Nanobody variants against an MmyB-like ligand-binding domain

The starting design was a 113-residue nanobody (VHH) that sat, mainly through CDR2, on a largely helical surface of an MmyB-like transcription regulator ligand binding domain-containing protein. All structures and binding effects described here were computed rather than measured.

Target sequence: MRPRPFPDDLVQAQQEWSHTYHRLAHRPDRTELRRRLNQLSTAVLFHPYWQEHGRTPAAWWELRSLGRGERSWR

Starting design: DVQLQASGGGSVQAGGSLRLSCVASQNISRFFELGWYRQVPGSQRERVALIVDDIAAYAGSVEGRFTISRDNAKNSIYLQMNNLKPEDSAVYYCRANGTRGYWGQGTQVTVSS

This is the structural model for those sequences.
Amino acid sequence: MRPRPFPDDLVQAQQEWSHTYHRLAHRPDRTELRRRLNQLSTAVLFHPYWQEHGRTPAAWWELRSLGRGERSWR
Amino acid sequence: DVQLQASGGGSVQAGGSLRLSCVASQNISRFFELGWYRQVPGSQRERVALIVDDIAAYAGSVEGRFTISRDNAKNSIYLQMNNLKPEDSAVYYCRANGTRGYWGQGTQVTVSS
């Protein structure tokens, strides 16, 4: 059983990032999506969790998989 | 171990541009997180820009004006700084982070009005 190391707000930011990224890929000229993606990138990359626990490749890939897991619902 | 050499700082008038460079002594592709930080005397060192696995993020105060990039072939990290403002004046430090973190020695940026 995989532990749950990430705060809920970090997981939600990653999931919204994945949604916004896919929408931007279909509508690359939409500045509001690019601006939102930038905001979400900041929320994810600058999240305090990383200062407390370190940003390792394993932890990063685990977070990224949670964004993809939301997508697997569909 | 890993040495990071930052350069490209200097004095410029407001509205100007500078390009900071940071050359690593080893292959930077081994580093999962790369970044630029800055510090004004008496303040905490603050994050300016990060690249993690090709995703870049910026402090709100510099978004749209600064661009972080990397060139693995040259073992280099860059910060393109456009439309510079006096509040951007600081010592800028590059960082490469993986299982251990490494810092550059810093390069001074001074923006006069």

Residues are numbered sequentially along each chain, not by an antibody scheme. In CDR2, Ile55 lay among target Trp17, Ser41, Leu45, Trp60 and Arg64. Val52 and Asp53 also met target Trp60, while Leu50, Ala57 and framework Arg47 gathered around target Phe46. The backbone of Tyr58 hydrogen-bonded to target Thr42. In CDR1, Phe32 rested against target Arg55, Pro57 and Trp60, and Glu33 formed a salt bridge with that arginine, a loop residue. Each variant was built from and compared with the incumbent, the best design so far.

1. For the Val52Ile/Gly98Ser variant, predicted binding was essentially unchanged, and the starting design stayed. Ile52 kept valine's contacts with target Arg55 and Trp60 but lost Leu45, and binder Asp53 came off Trp60. Position 98, in CDR3, had no lasting contact in either form. The extra methyl group at 52 seemed tolerated without being useful.

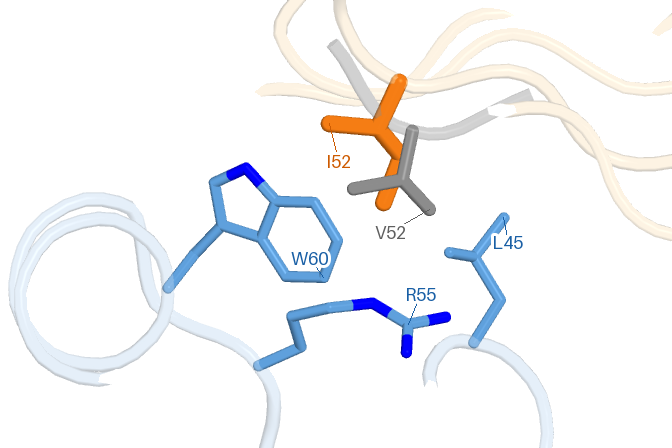
Val52Ile near target Leu45, Arg55 and Trp60, with the old side chain gray, the new one orange and target residues blue. Throughout, dashed lines are the polar contacts of just the one model drawn; the description keeps to bonds found in a majority of the models.

2. Leu50Arg/Ala57Leu greatly weakened the predicted interaction and was dropped. Leu50 had touched target Phe46, and Ala57 had fitted against target Thr42, Leu45 and Phe46. The variant could not be placed reliably on the target. Either a charge or added bulk might have disrupted this greasy patch.

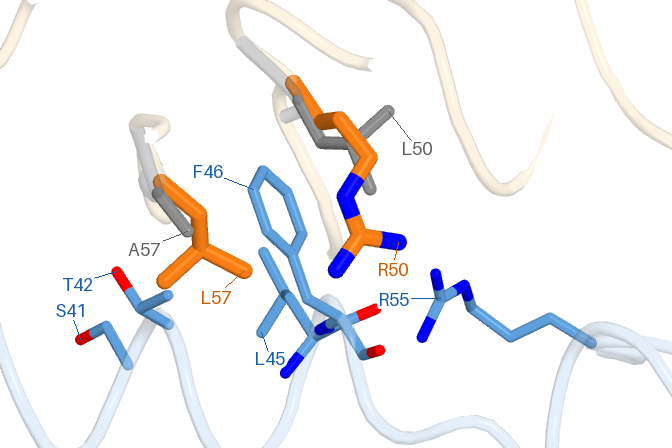
Leu50Arg/Ala57Leu superimposed on the incumbent's pose, near target Thr42, Leu45 and Phe46.

3. Ile55Pro rendered the binder less sticky in the prediction and was not kept. Proline retained target Ser41 and reached Leu37 and Asn38, but gave up Trp17, Leu45, Trp60 and Arg64. Binder Val52 also left target Arg55, and a new salt bridge from Asp53 to target Arg64 did not compensate. The short, rigid ring probably could not fill the hydrophobic site.

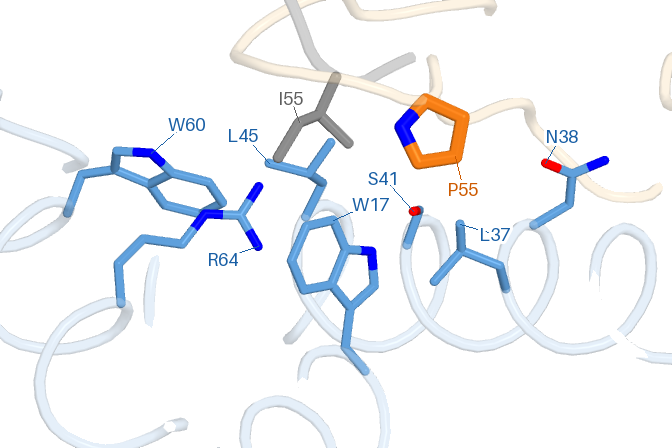
Ile55Pro with target Trp17, Leu37, Asn38, Ser41, Leu45 and Trp60.

4. In the modelled complex, Leu50Phe/Tyr58Lys bound about as favorably as the incumbent, which remained. Phe50 added target Leu45 to the Phe46 contact, while Lys58 lost the backbone hydrogen bond to target Thr42. Elsewhere, binder Arg47 reached target Gln51, Ala59 reached target Phe46, and Asn97 hydrogen-bonded to the backbone of target Arg55. Gains and losses may have cancelled.

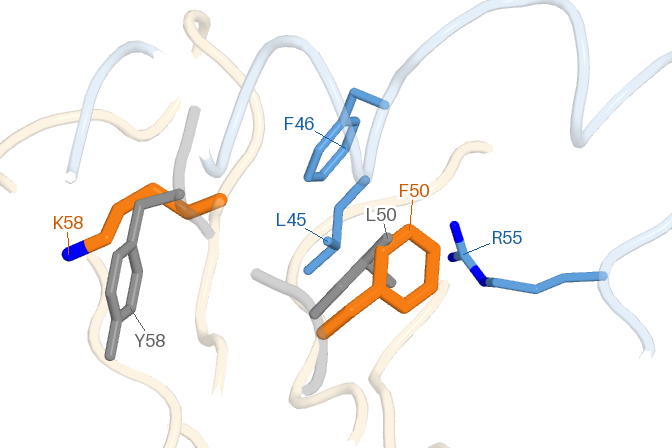
Leu50Phe/Tyr58Lys with target Leu45, Phe46 and Arg55.

5. With Val52Ala/Tyr58Ile, predicted binding went down, and the pair was discarded. Ala52 still met target Leu45 and Trp60 but no longer Arg55. Ile58 preserved the backbone bond to target Thr42. Thinner packing at 52 was a plausible cause, though losing the ring at 58 could also have mattered.

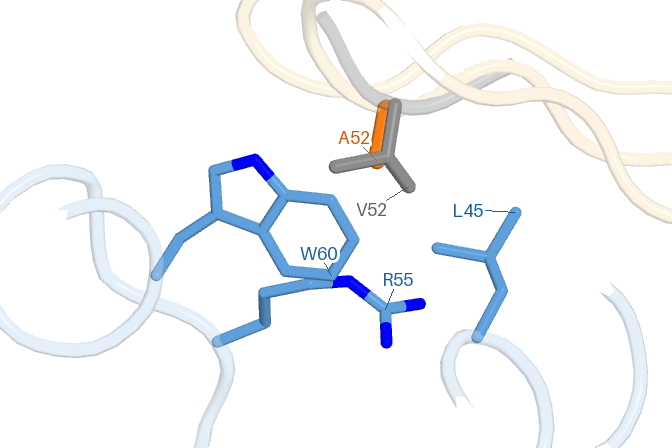
Val52Ala beside target Leu45, Arg55 and Trp60.

6. For Leu50Arg alone, the computed interface was far worse, and the incumbent stood. Where leucine had rested on target Phe46, arginine left no dependable binding arrangement. This substitution was therefore enough to account for variant 2, probably because a long, charged side chain suited the nonpolar patch poorly.

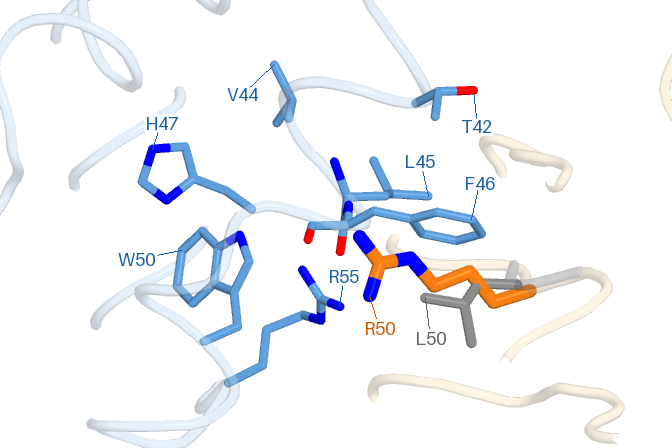
Leu50Arg superimposed on the incumbent's pose, near target Leu45, Phe46 and Arg55.

7. Ile55Met/Ala56His strengthened the predicted interaction and became the incumbent. Met55 kept all of isoleucine's partners and added target Val44, suggesting that a longer, flexible chain filled the site better. His56, like alanine, only grazed the target helix around Ser41. Binder Asp53 gained a salt bridge to target Arg64, and Asp54 settled against target Trp17. The contacts pointed to methionine, but neither substitution was tested alone.

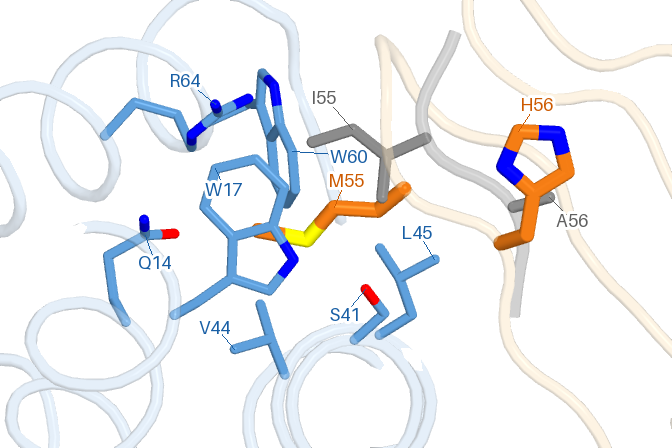
Ile55Met/Ala56His with target Trp17, Ser41, Val44, Leu45, Trp60 and Arg64.

8. Asp54Lys made the modelled binder stickier and was carried forward. Aspartate had touched target Trp17 and paired with target Arg64, whereas lysine lay against both Trp17 and Tyr21. The gain came despite losing that salt bridge, the hydrogen bond from Asp53 to target Trp60, and the contact of Met55 with Arg64. Lysine's long hydrocarbon stem and positive tip probably suited the two aromatic rings.

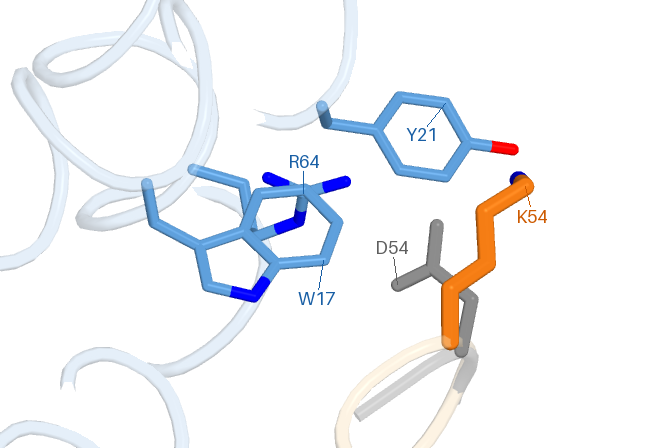
Asp54Lys with target Trp17, Tyr21 and Arg64.

9. The Phe32Tyr/Asp53Glu variant was computed to bind about as well as the incumbent and did not replace it. Tyr32 withdrew from target Pro57 and Trp60 and only brushed Arg55. Glu53 kept the salt bridge to target Arg64, hydrogen-bonded to Trp60 and reached Trp61. Binder Lys54 gained a hydrogen bond to target Tyr21, and Met55 regained Arg64. A closer CDR2 may have offset a looser CDR1.

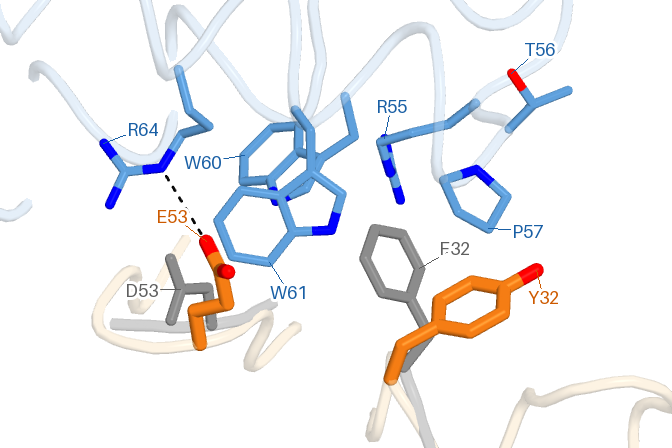
Phe32Tyr/Asp53Glu with target Arg55, Pro57, Trp60, Trp61 and Arg64.

10. Predicted binding fell with Met55Leu/Tyr58Gly, which was set aside. Leu55 held only target Trp17, losing Ser41, Val44, Leu45 and Trp60. Gly58 lacked the backbone bond to target Thr42, and Ala57 slipped off target Leu45. Both a poorer fit at 55 and a more flexible backbone at 58 could have contributed, outweighing new contacts from Val52 and Asp53.

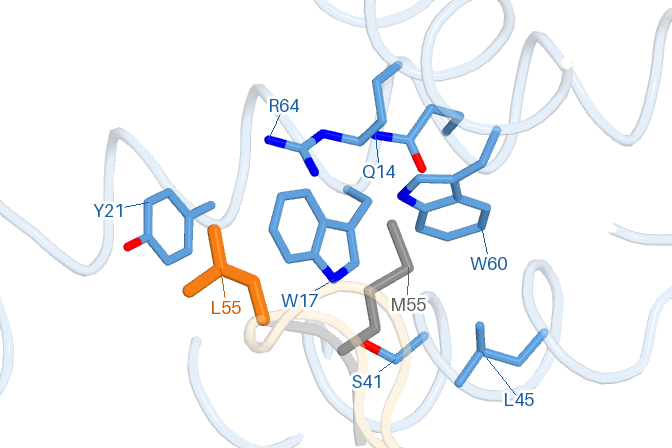
Met55Leu among target Trp17, Ser41, Leu45 and Trp60.

11. For Val52Glu/Tyr58Lys, the predicted interface was much worse, so the incumbent stayed. No trustworthy pose emerged. Because Lys58 had been tolerated in variant 4, albeit in a different background, suspicion fell on Glu52, which put a charge where valine had met the hydrophobic target Leu45 and Trp60.

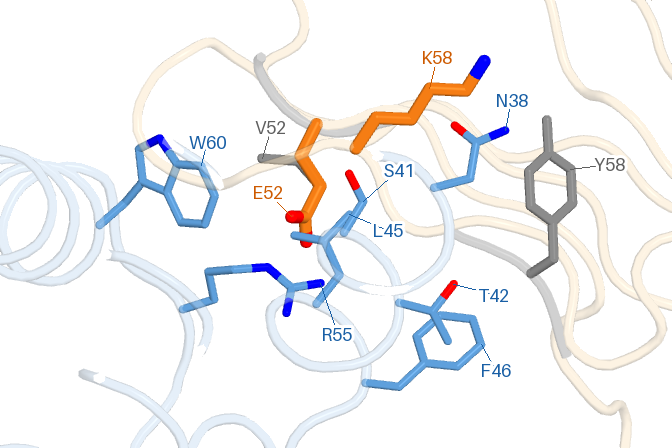
Val52Glu/Tyr58Lys superimposed on the incumbent's pose, near target Thr42, Leu45 and Trp60.

12. Val52Tyr/Asp53Leu sharply weakened the modelled interaction and was rejected. Tyr52 kept target Leu45 and Trp60 and added Arg55, but binder Phe32 lost both Arg55 and Trp60, perhaps crowded out by the new ring. Leu53 stayed on Trp60 yet could not form the salt bridge to target Arg64. A hydrogen bond from Lys54 to target Tyr21 did not make up the difference.

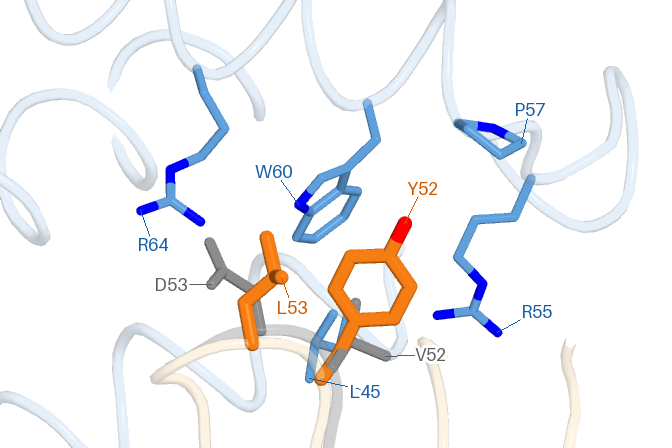
Val52Tyr/Asp53Leu with target Leu45, Arg55, Trp60 and Arg64.

13. Lys54Gly/Ala59Ile left the binder less sticky by prediction and was not adopted. Glycine gave up the contacts with target Trp17 and Tyr21. Ile59 pressed on target Phe46, which alanine had only skimmed, while Asp53 and Met55 recovered links to target Trp60 and Arg64, respectively. Given variant 8, removal of the lysine was the likelier cause.

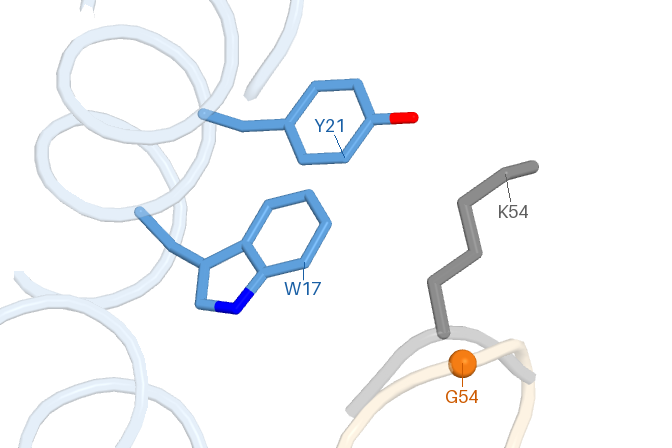
Lys54Gly beside target Trp17 and Tyr21.

14. In the computed complex, Leu50Tyr/His56Phe bound less favorably than the incumbent, which was retained. Tyr50 spanned target Leu45 and Phe46, as Phe50 had, and Phe56 stayed at the margin near target Asn38 and Ser41. The contacts did not explain the decline.

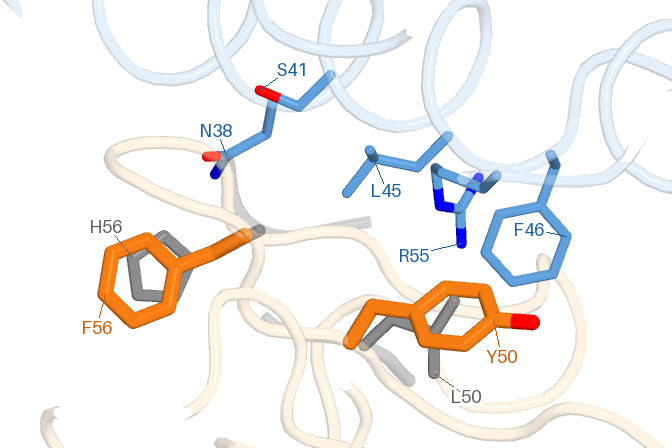
Leu50Tyr/His56Phe with target Asn38, Ser41, Leu45 and Phe46.

15. With Met55Val/Ala57Lys, predicted binding dropped steeply, and the pair was abandoned. The variant had no reliable placement. Valine shortened the side chain that had reached from target Trp17 to Trp60, and lysine brought bulk and charge to alanine's spot against target Thr42, Leu45 and Phe46. Either could have been responsible.

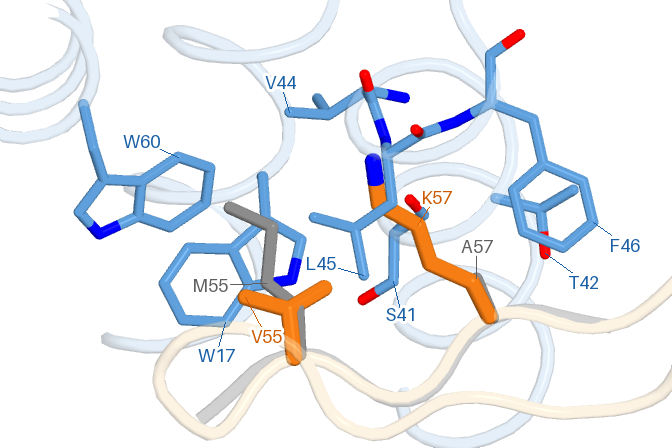
Met55Val/Ala57Lys superimposed on the incumbent's pose, near target Trp17, Leu45, Phe46 and Trp60.

16. For Phe32Trp/Tyr58Arg, the modelled interface was worse, and the incumbent held. Trp32 kept phenylalanine's partners and added target Thr56, while Arg58 retained the backbone bond to target Thr42. No lost contact accounted for the result, although another positive charge near this arginine-rich target might have been unfavorable.

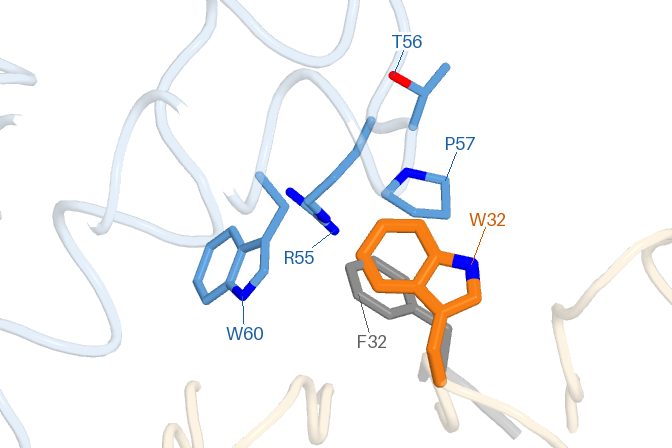
Phe32Trp with target Arg55, Thr56, Pro57 and Trp60.

17. Phe32Tyr/Val52Ser weakened the predicted interaction and was not kept. Tyr32 hydrogen-bonded to the backbone of target Arg55 and stayed on Pro57, but left Trp60. Ser52 kept valine's partners and hydrogen-bonded to target Trp60, from which binder Asp53 withdrew. Leu50 and Met55 gained target Leu45 and Arg64, respectively. As Tyr32 had been tolerated in variant 9, the small, polar serine was the more probable liability.

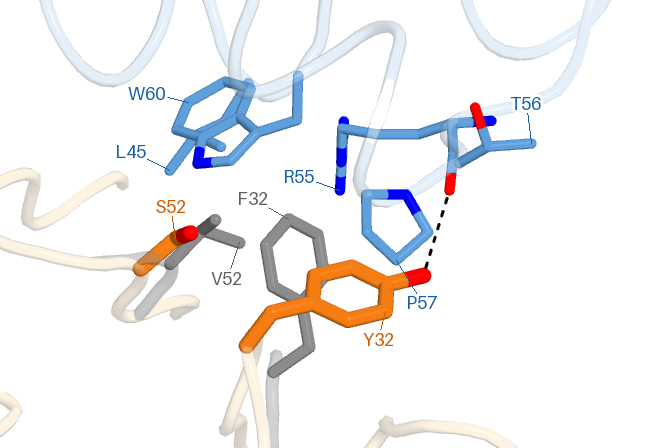
Phe32Tyr/Val52Ser with target Leu45, Arg55, Pro57 and Trp60.

18. Phe32Arg/Tyr58Phe made the binder stickier in the prediction and became the incumbent. Arg32 left target Trp60 but kept Pro57 and hydrogen-bonded to the backbone of Arg55. Phe58 preserved the backbone bond to target Thr42 and added a contact with Asn38. Binder Leu50 reached target Leu45, while Asp53 and Lys54 hydrogen-bonded to target Trp60 and Tyr21, respectively. The interface appeared to tighten broadly, and neither substitution could be credited alone.

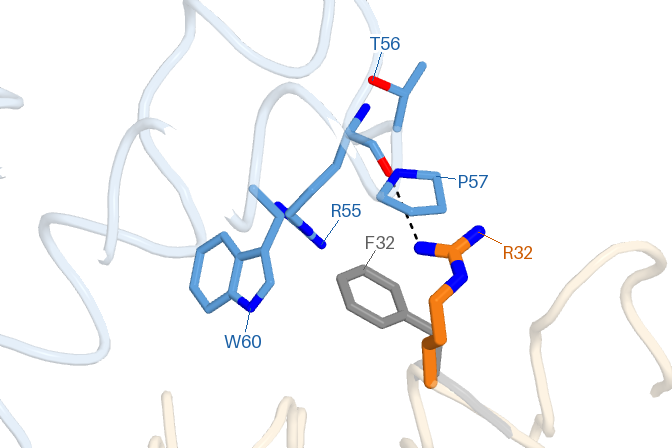
Phe32Arg with target Arg55, Thr56, Pro57 and Trp60.

The best design overall carried Phe32Arg/Asp54Lys/Ile55Met/Ala56His/Tyr58Phe and was predicted to bind far better than the start. Its confidently modelled interface also included a salt bridge from framework Glu63 to target Arg35.

Final design: DVQLQASGGGSVQAGGSLRLSCVASQNISRFRELGWYRQVPGSQRERVALIVDKMHAFAGSVEGRFTISRDNAKNSIYLQMNNLKPEDSAVYYCRANGTRGYWGQGTQVTVSS

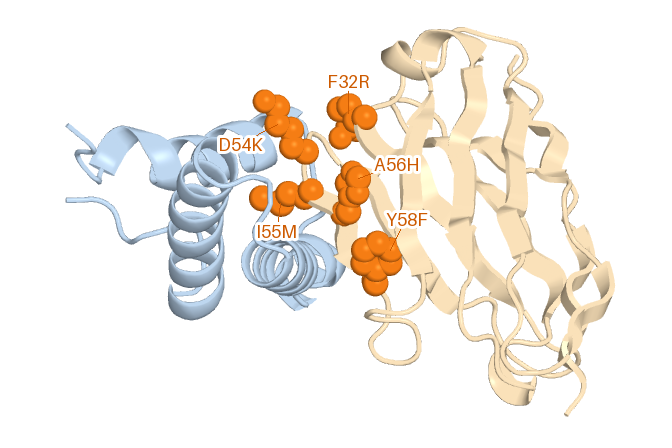
The whole final complex, with the target pale blue, the binder pale orange and side chains differing from the start as orange spheres.

The predictions favored a hydrophobic CDR2 core: flexible methionine at 55 between target Trp17, Val44, Leu45 and Trp60, valine or isoleucine at 52, and leucine or phenylalanine at 50 beside target Phe46, with Ala57 left small. Around that core, they favored lysine at 54 against target Trp17 and Tyr21, an acid at 53 for target Arg64, and Glu33 kept for target Arg55. Arg32 at the target loop and Phe58 by target Asn38 and Thr42 were favored as a pair. The clearest substitutions to avoid were arginine at 50 and proline at 55. Paired substitutions also argued, less directly, against charged, bulky or very small residues at 52, shorter chains at 54 and 55, and lysine at 57.